The target is a STAS/SEC14 domain-containing protein from an unclassified Colwellia.

Target sequence: MIQKFASHGQCQLTLDNNIIIIDAEGPWNVEFFKQMHANLQQVVLENFININYGIIVILKGETLATQEGLDYHLYKVKHGTAKAIAINMIHSSFALTTQLEFEAVYKKAGIKNKFFSDTPTAKQWLEKELVSL

Starting nanobody, numbered sequentially along the chain: EVQLVESGGGLVQPGGSLTLSCAASGFSDPNDDRAWYRQAPGKKRELVAGIDYDGRAKYMDSVKGRFTISRDNAKNSVYLQMNSLRAEDTAVYYCAALVIEDLVFDPYWGQGTLVTVSS

A model of the two together, with the target as the first chain:
């Protein structure tokens, strides 16, 4: 099942077994994160109640977020249930800033995270994280 | 091993100027991004300016028009020209780089250089 949603920044969400793939094009405001997390929550409730899952985020373009957006994202991730998040930044115009800001969010939220230059490698890493307890 | 070494910090009066330098070694990734961050006492580390490999730059609002980031890829170095310095610019300034190693993005930090703006 493919769900499309967009706001300031575009986002496409797809499923691959126990991995939710989020393809997002920046930049992003807080309204984007509110909509994205609402759609993500719906997918989790429909597919992954009491089931381990991971997230791949593919970031494209000017991958910058407002501070208000990052604060909201932190709140939602901290209260979320994903086991790990892998981020593919190969198409980001601002990869260093993006990694440092999002890595800080994910570390504060307590979620395992890693940043990759391609999706197949990100997927392999997540598959290992999902089988380890 | 990847190393980032900052230099050029010091004591300056308000309104003065200072140039920070950061020499990098130990990597050859042609897509690396560089940035200057700063951390004032009791505050969290914050982005000051970033620059991609092609020289496209971005700045925090409070330094726009006063600071300029630049890079010299032949010397593997990045610079921060700081003009019209203010007391609030007092901080330890850190150079950062993002490189790809084994298909993973890895950030690296320098040790920092102190800038003190005092009248």

All structures and binding outcomes here are computed predictions, and none has been checked by experiment.

The first candidate carries I100L and V104P in the binder's CDR3, where Ile100 rests against target Ser117 and Val104 against target Lys114 and Phe116. Predicted affinity falls sharply, and no reliable binding pose emerges. Proline is the likelier cause, since it could distort a stretch of backbone that pairs with a target strand, but this pair does not separate the two mutations.

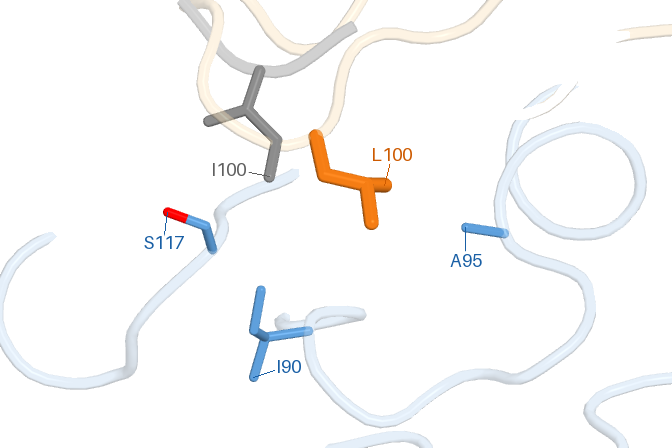
I100L, with the variant laid onto the parent's pose, showing the old side chain in gray, the new one in orange, and target Ile90, Ala95 and Ser117 in blue. The close-ups each come from a single predicted structure, whose polar contacts are dashed; the description keeps to bonds found in a majority of the models.

L103V changes a CDR3 leucine that touches target Thr121 and hydrogen bonds through its backbone to target Ser117. The mutation is predicted to destabilize the complex severely, leaving the binder's placement uncertain. Valine branches right beside the main chain and may disfavor the local shape needed to pair with Ser117.

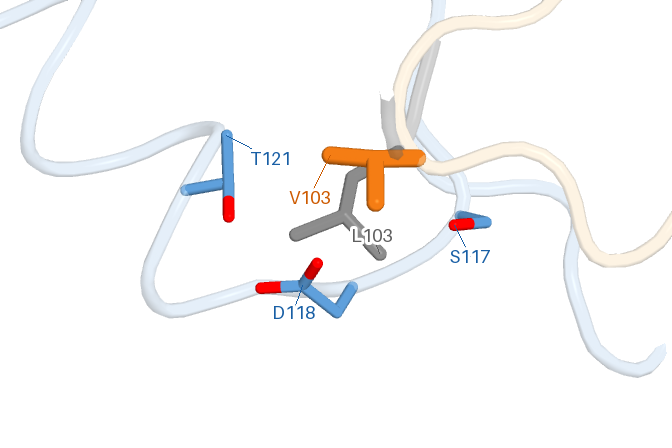
L103V beside target Ser117, Asp118 and Thr121.

Binder Pro107, late in CDR3, lies against target Gln99 and Leu100. With P107Q, predicted affinity is about the same, and the starting design remains the parent sequence. The glutamine contacts target Leu96 and Gln99, and binder Tyr37 also reaches Leu96, while binder Phe105 loses its backbone hydrogen bond to Gln99. These gains and losses may roughly cancel.

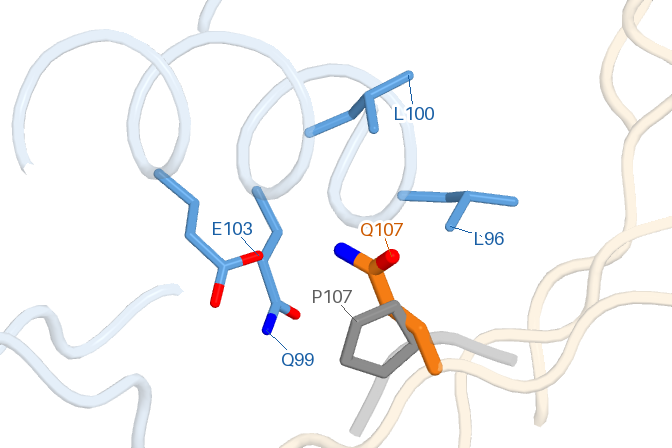
P107Q with target Leu96, Gln99, Leu100 and Glu103.

F105W enlarges a CDR3 ring that sits among target Met89, Ile90, Phe115, Phe116 and Ser117, on a residue whose backbone hydrogen bonds to target Gln99 and Phe115. Predicted affinity falls steeply. There is no dependable pose to inspect, but the fused rings of tryptophan may be too wide for this site.

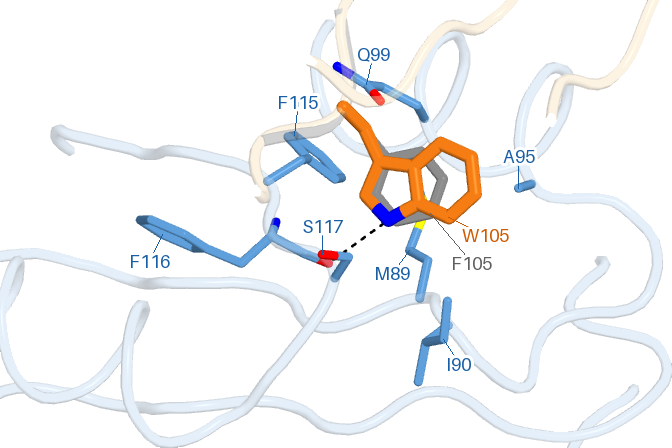
F105W among target Met89, Ile90, Ala95, Gln99, Phe115, Phe116 and Ser117.

V104L lengthens the binder side chain that lies over target Lys114 and Phe116. This candidate is predicted to destabilize the complex. Leucine touches the same residues, so the contacts do not explain the loss. One possibility is that valine's preference for an extended backbone suits a position running alongside a target strand.

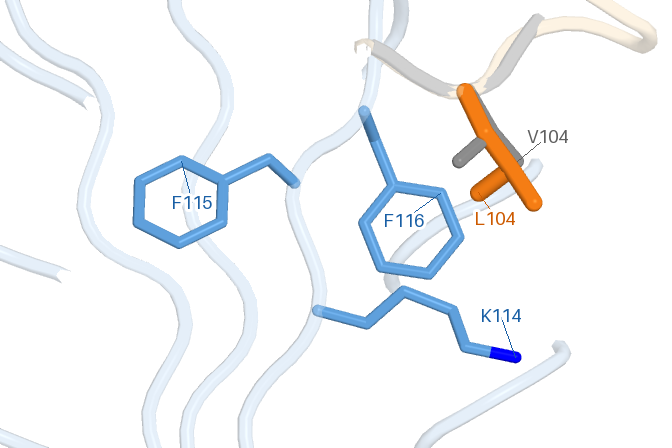
V104L against target Lys114, Phe115 and Phe116.

The next candidate combines I100L, at the binder's contact with target Ser117, and F105Y, at the ring nestled between target Met89, Ile90 and the stretch from Phe115 to Ser117. Predicted affinity rises, and both mutations enter the parent sequence. Binder Leu100 still meets Ser117, while Tyr105 keeps the backbone hydrogen bonds and all the packing except that on Ile90. The site evidently accommodates a hydroxyl on the ring, but no new contact accounts for the gain, and neither mutation can be credited alone.

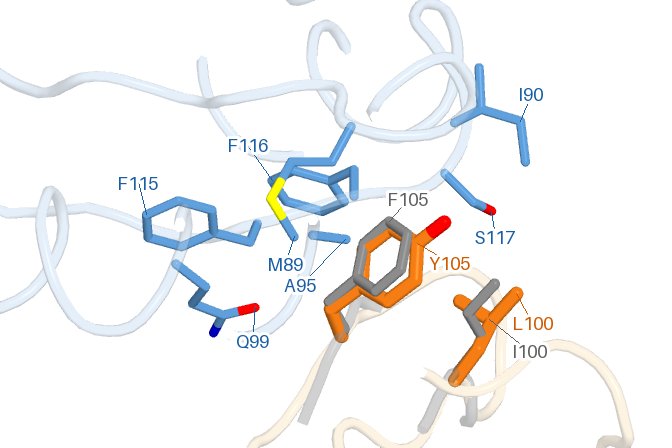
F105Y and I100L with target Met89, Ile90, Ala95, Gln99, Phe115, Phe116 and Ser117.

A35L and D106P alter two binder residues in light contact with the target: Ala35 in CDR1 grazes target Leu96, and Asp106 in CDR3 grazes target Gln99. Together they are predicted to destabilize the complex greatly, and the binder has no trustworthy placement. Leucine may crowd the target helix, or proline may strain the backbone next to binder Tyr105.

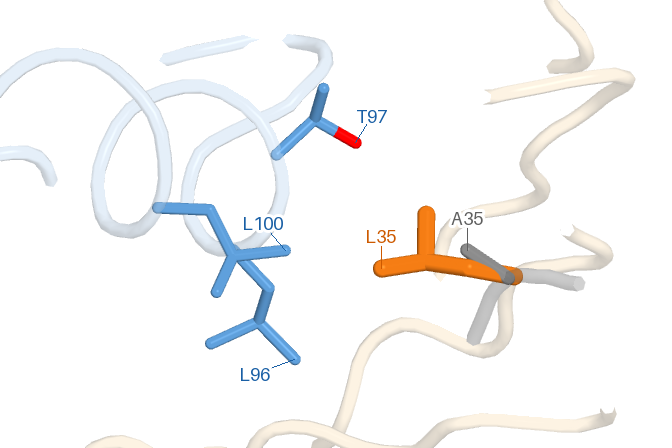
A35L near target Leu96, Thr97 and Leu100.

D33E and A35W both lie in CDR1. Binder Asp33 hydrogen bonds to the backbone of target Ala95 and Leu96 and leans on Leu96, which binder Ala35 only brushes. Predicted affinity falls far below that of the parent sequence. Glu33 holds no stable contact, and binder Pro107 leaves target Leu100, although Trp35 and binder Tyr37 now pack against target Leu96 and Tyr37 hydrogen bonds to target Thr97. The added contacts probably cannot replace the aspartate's bonds, though the bulk of tryptophan may also do harm.

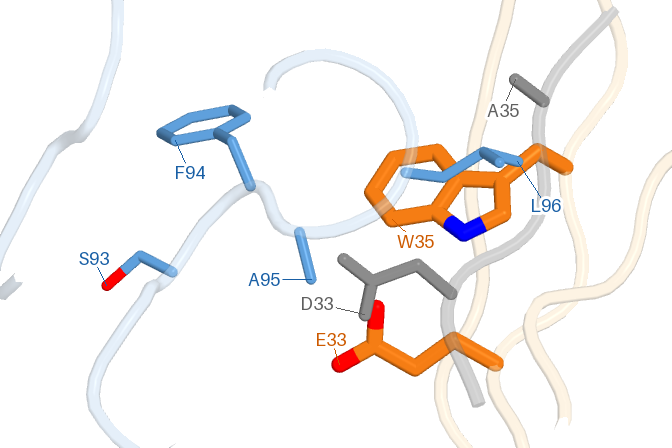
D33E and A35W with target Ser93, Phe94, Ala95 and Leu96.

Y53R replaces a CDR2 tyrosine that has no consistent contact with the target. The mutation is predicted to stabilize the complex substantially and is carried forward. Arg53 has no lasting target contact either, but binder Asp52 now packs against target Phe94, and binder Arg56 hydrogen bonds to target Ser93. The benefit appears indirect, perhaps through a CDR2 conformation that fits this target loop better.

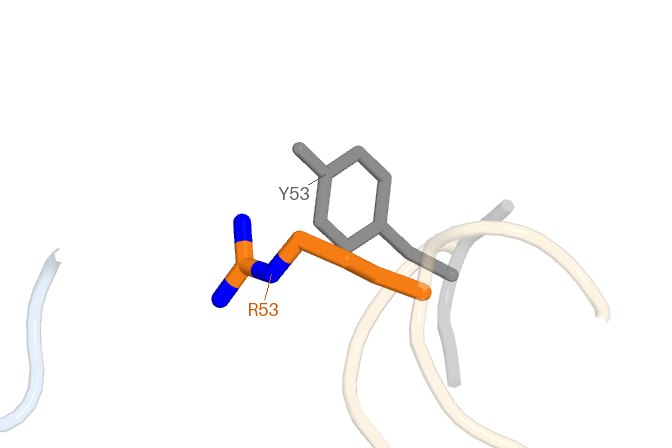
Y53R in the binder, with no target residue close enough to be drawn.

L98W and P107F put aromatic side chains into CDR3, where Leu98 covers target Ala95 and Leu96 and Pro107 meets target Gln99 and Leu100. The result is a large fall in predicted affinity, with no convincing pose. The space against this helix may be too shallow for one or both of the larger residues.

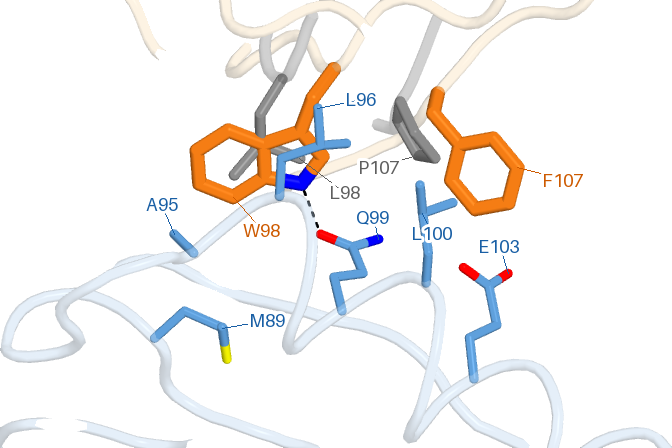
L98W and P107F with target Met89, Ala95, Leu96, Gln99, Leu100 and Glu103.

G50S adds a side chain to a CDR2 position that just reaches target Phe94, and the accompanying Y105S removes the ring lying on target Met89, Phe115, Phe116 and Ser117. Predicted affinity falls markedly. Ser50 only skims target Phe94 and Thr97. Ser105 keeps the backbone bonds and adds a hydrogen bond to target Gln99, but packs against Phe115 alone. Lost aromatic packing is the likely cost, though a contribution from G50S cannot be excluded.

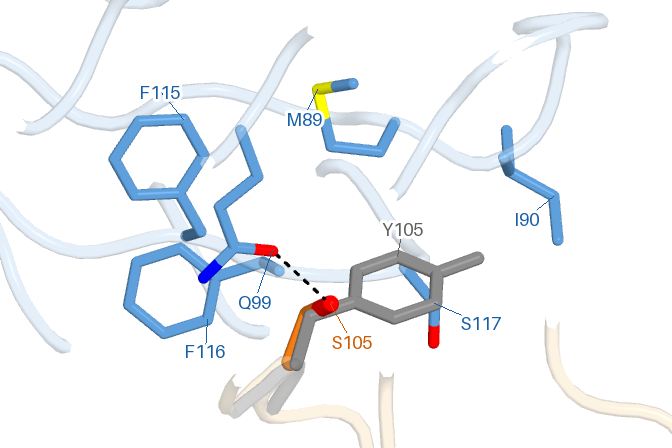
Y105S among target Met89, Ile90, Gln99, Phe115, Phe116 and Ser117.

D52E extends the CDR2 aspartate resting on target Phe94 by one carbon. Predicted affinity is essentially unchanged, so the parent sequence keeps Asp52. Glu52 touches target Ser93 and Phe94 and hydrogen bonds to the Phe94 backbone, but binder Asp33 loses its hydrogen bond and packing with target Leu96. A closer fit in CDR2 seems to come at the expense of CDR1.

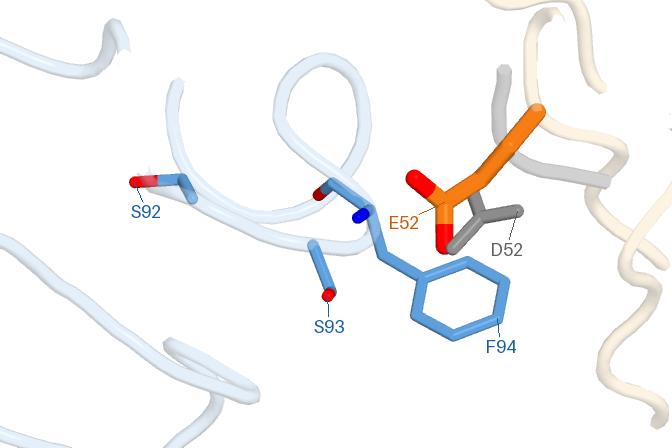
D52E beside target Ser92, Ser93 and Phe94.

Binder Ala57, also in CDR2, makes only glancing contact with target Phe94. With A57L, predicted affinity rises, and this candidate becomes the parent sequence. The leucine's own contact remains marginal, but binder Asp52 gains a hydrogen bond to the Phe94 backbone while binder Arg56 gives up its bond to target Ser93. The larger side chain may settle the loop so that Asp52 can form this bond without disturbing binder Asp33.

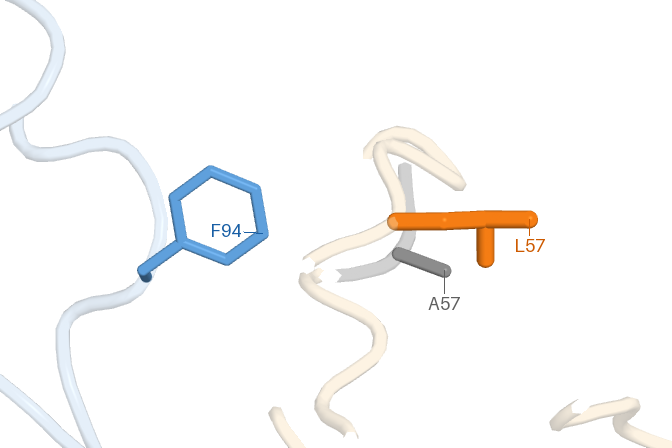
A57L near target Phe94.

D52S and L98D change the binder aspartate that packs and hydrogen bonds at target Phe94 and the binder leucine that covers target Ala95 and Leu96. The pair is predicted to destabilize the complex strongly. Ser52 still touches Phe94 but lacks the hydrogen bond, Asp98 retains only Leu96, and binder Arg56 picks up contact with target Ser93. Both the missing bond and the cost of placing a charge against a nonpolar patch are plausible causes.

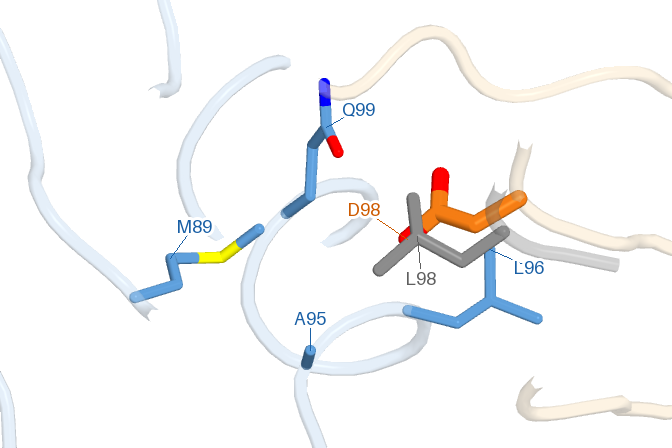
L98D with target Met89, Ala95, Leu96 and Gln99.

R56A shortens the CDR2 arginine lying against target Phe94, while P107L replaces the CDR3 proline on target Gln99 and Leu100. Predicted affinity falls by a wide margin. Leu107 contacts target Leu96 and Leu100, and binder Ala35, Tyr37 and Leu98 gain packing on the same helix. However, Ala56 and binder Asp52 both lose hold of Phe94, and binder Lys58 leaves target Leu64. This suggests that extra helix packing does not make up for a loosened CDR2, whichever mutation drives the shift.

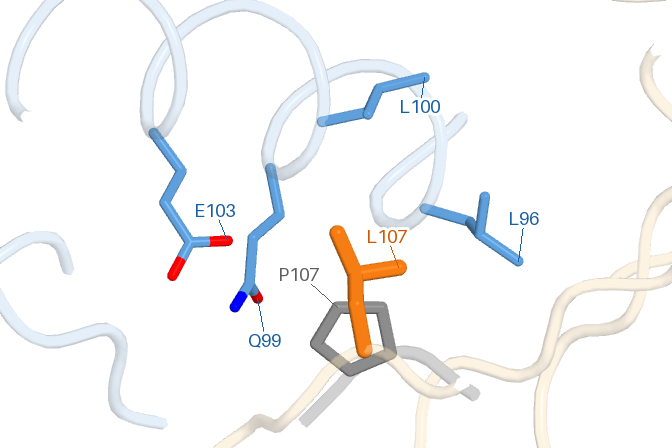
P107L with target Leu96, Gln99, Leu100 and Glu103.

Y105I puts a branched aliphatic side chain in place of the binder ring that contacts target Met89, Phe115, Phe116 and Ser117. It is predicted to destabilize the complex considerably. Ile105 preserves the backbone hydrogen bonds and most of the packing, but neither it nor binder Leu100 rests on Ser117 any longer. Hydrophobicity alone seems insufficient here, and the reach and flat face of the ring probably matter.

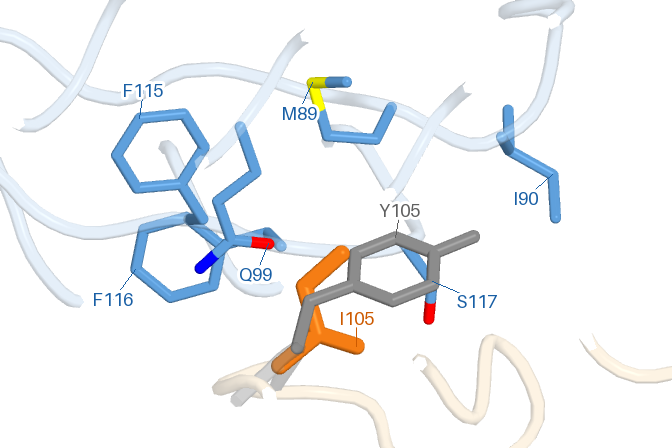
Y105I among target Met89, Ile90, Gln99, Phe115, Phe116 and Ser117.

L103G removes the binder side chain touching target Thr121, at a residue whose backbone pairs with target Ser117. Predicted affinity holds about level, and the parent sequence keeps its leucine. Glycine loses the Thr121 contact but preserves the backbone hydrogen bond. The side chain therefore looks dispensable, which supports the idea that the earlier valine suffers from its branching more than from lost packing.

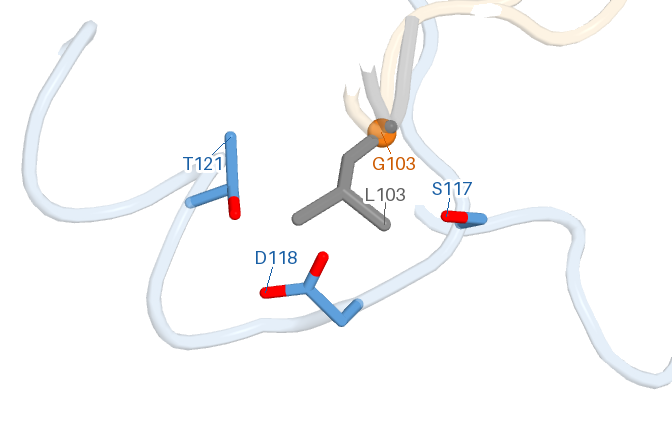
L103G beside target Ser117, Asp118 and Thr121.

D33V places a nonpolar residue where the CDR1 aspartate touches target Leu96 and hydrogen bonds to the backbone of target Ala95 and Leu96. Predicted affinity falls heavily. Val33 scarcely reaches Leu96, and CDR2 loosens too: binder Asp52 loses its hydrogen bond to target Phe94, Arg56 its packing there, and Lys58 its contact with target Leu64. The carboxylate probably caps exposed backbone amides at the start of the target helix, which valine cannot do, and may thereby help position the neighboring binder loop.

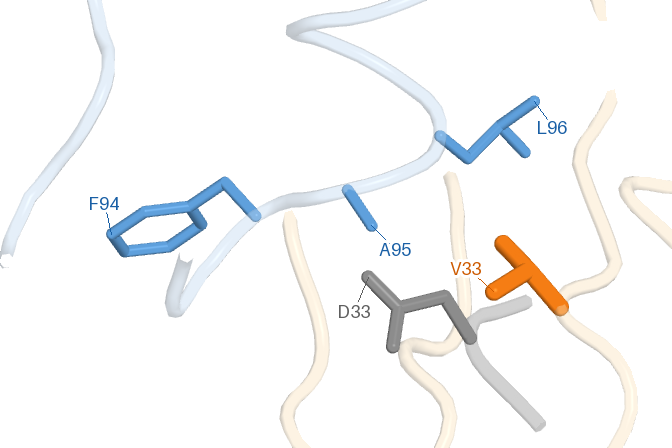
D33V with target Phe94, Ala95 and Leu96.

The best design overall carries Y53R, A57L, I100L and F105Y. Its predicted affinity is far above that of the starting nanobody, and its interface is modelled with confidence.

Final sequence: EVQLVESGGGLVQPGGSLTLSCAASGFSDPNDDRAWYRQAPGKKRELVAGIDRDGRLKYMDSVKGRFTISRDNAKNSVYLQMNSLRAEDTAVYYCAALVLEDLVYDPYWGQGTLVTVSS

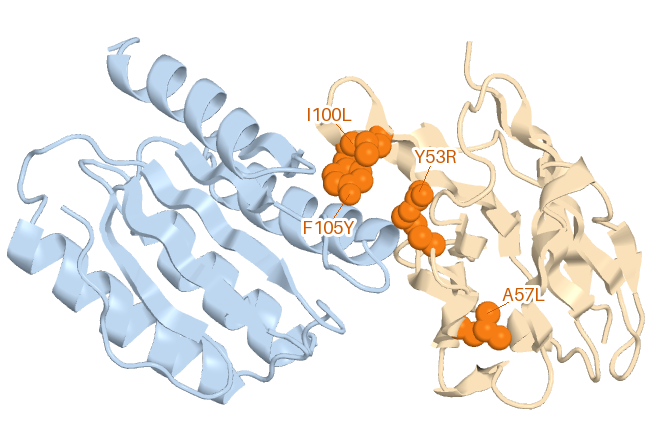
The whole final complex, with the target in pale blue, the binder in pale orange and the side chains that differ from the start as orange spheres.

The predictions favor a binder whose CDR3 backbone hydrogen bonds to target Phe115, Ser117 and Gln99, with a single aromatic ring at binder position 105. Tyrosine or phenylalanine suits that site, whereas tryptophan appears too large and isoleucine a poor substitute for a ring. Valine is preferred to leucine at binder position 104, while position 103 accepts leucine or glycine but not valine. Both candidates that put proline into this stretch fare badly, though each carries a second mutation.

Along the target helix from Ala95 to Leu100, the predictions favor aspartate at binder position 33 to bond with the backbone, and moderate nonpolar packing from binder Ala96, Leu98 and Pro107, supported by framework Tyr37 and Trp109. Glutamine is tolerated at 107. Bulky hydrophobic replacements at binder positions 35, 98 or 107, and a charge at 98, appear only in strongly disfavored double mutants, so they warrant caution without being individually to blame.

Around target Phe94, the favored CDR2 keeps Asp52, Arg56 and Lys58, with the lysine also touching target Leu64 and forming a salt bridge with target Glu62 in the final model. Arginine at binder position 53 and leucine at 57 raise predicted affinity with little or no target contact of their own, apparently by positioning their neighbors. The predictions disfavor gaining packing elsewhere at the price of this CDR2 hold or the hydrogen bonds of binder Asp33.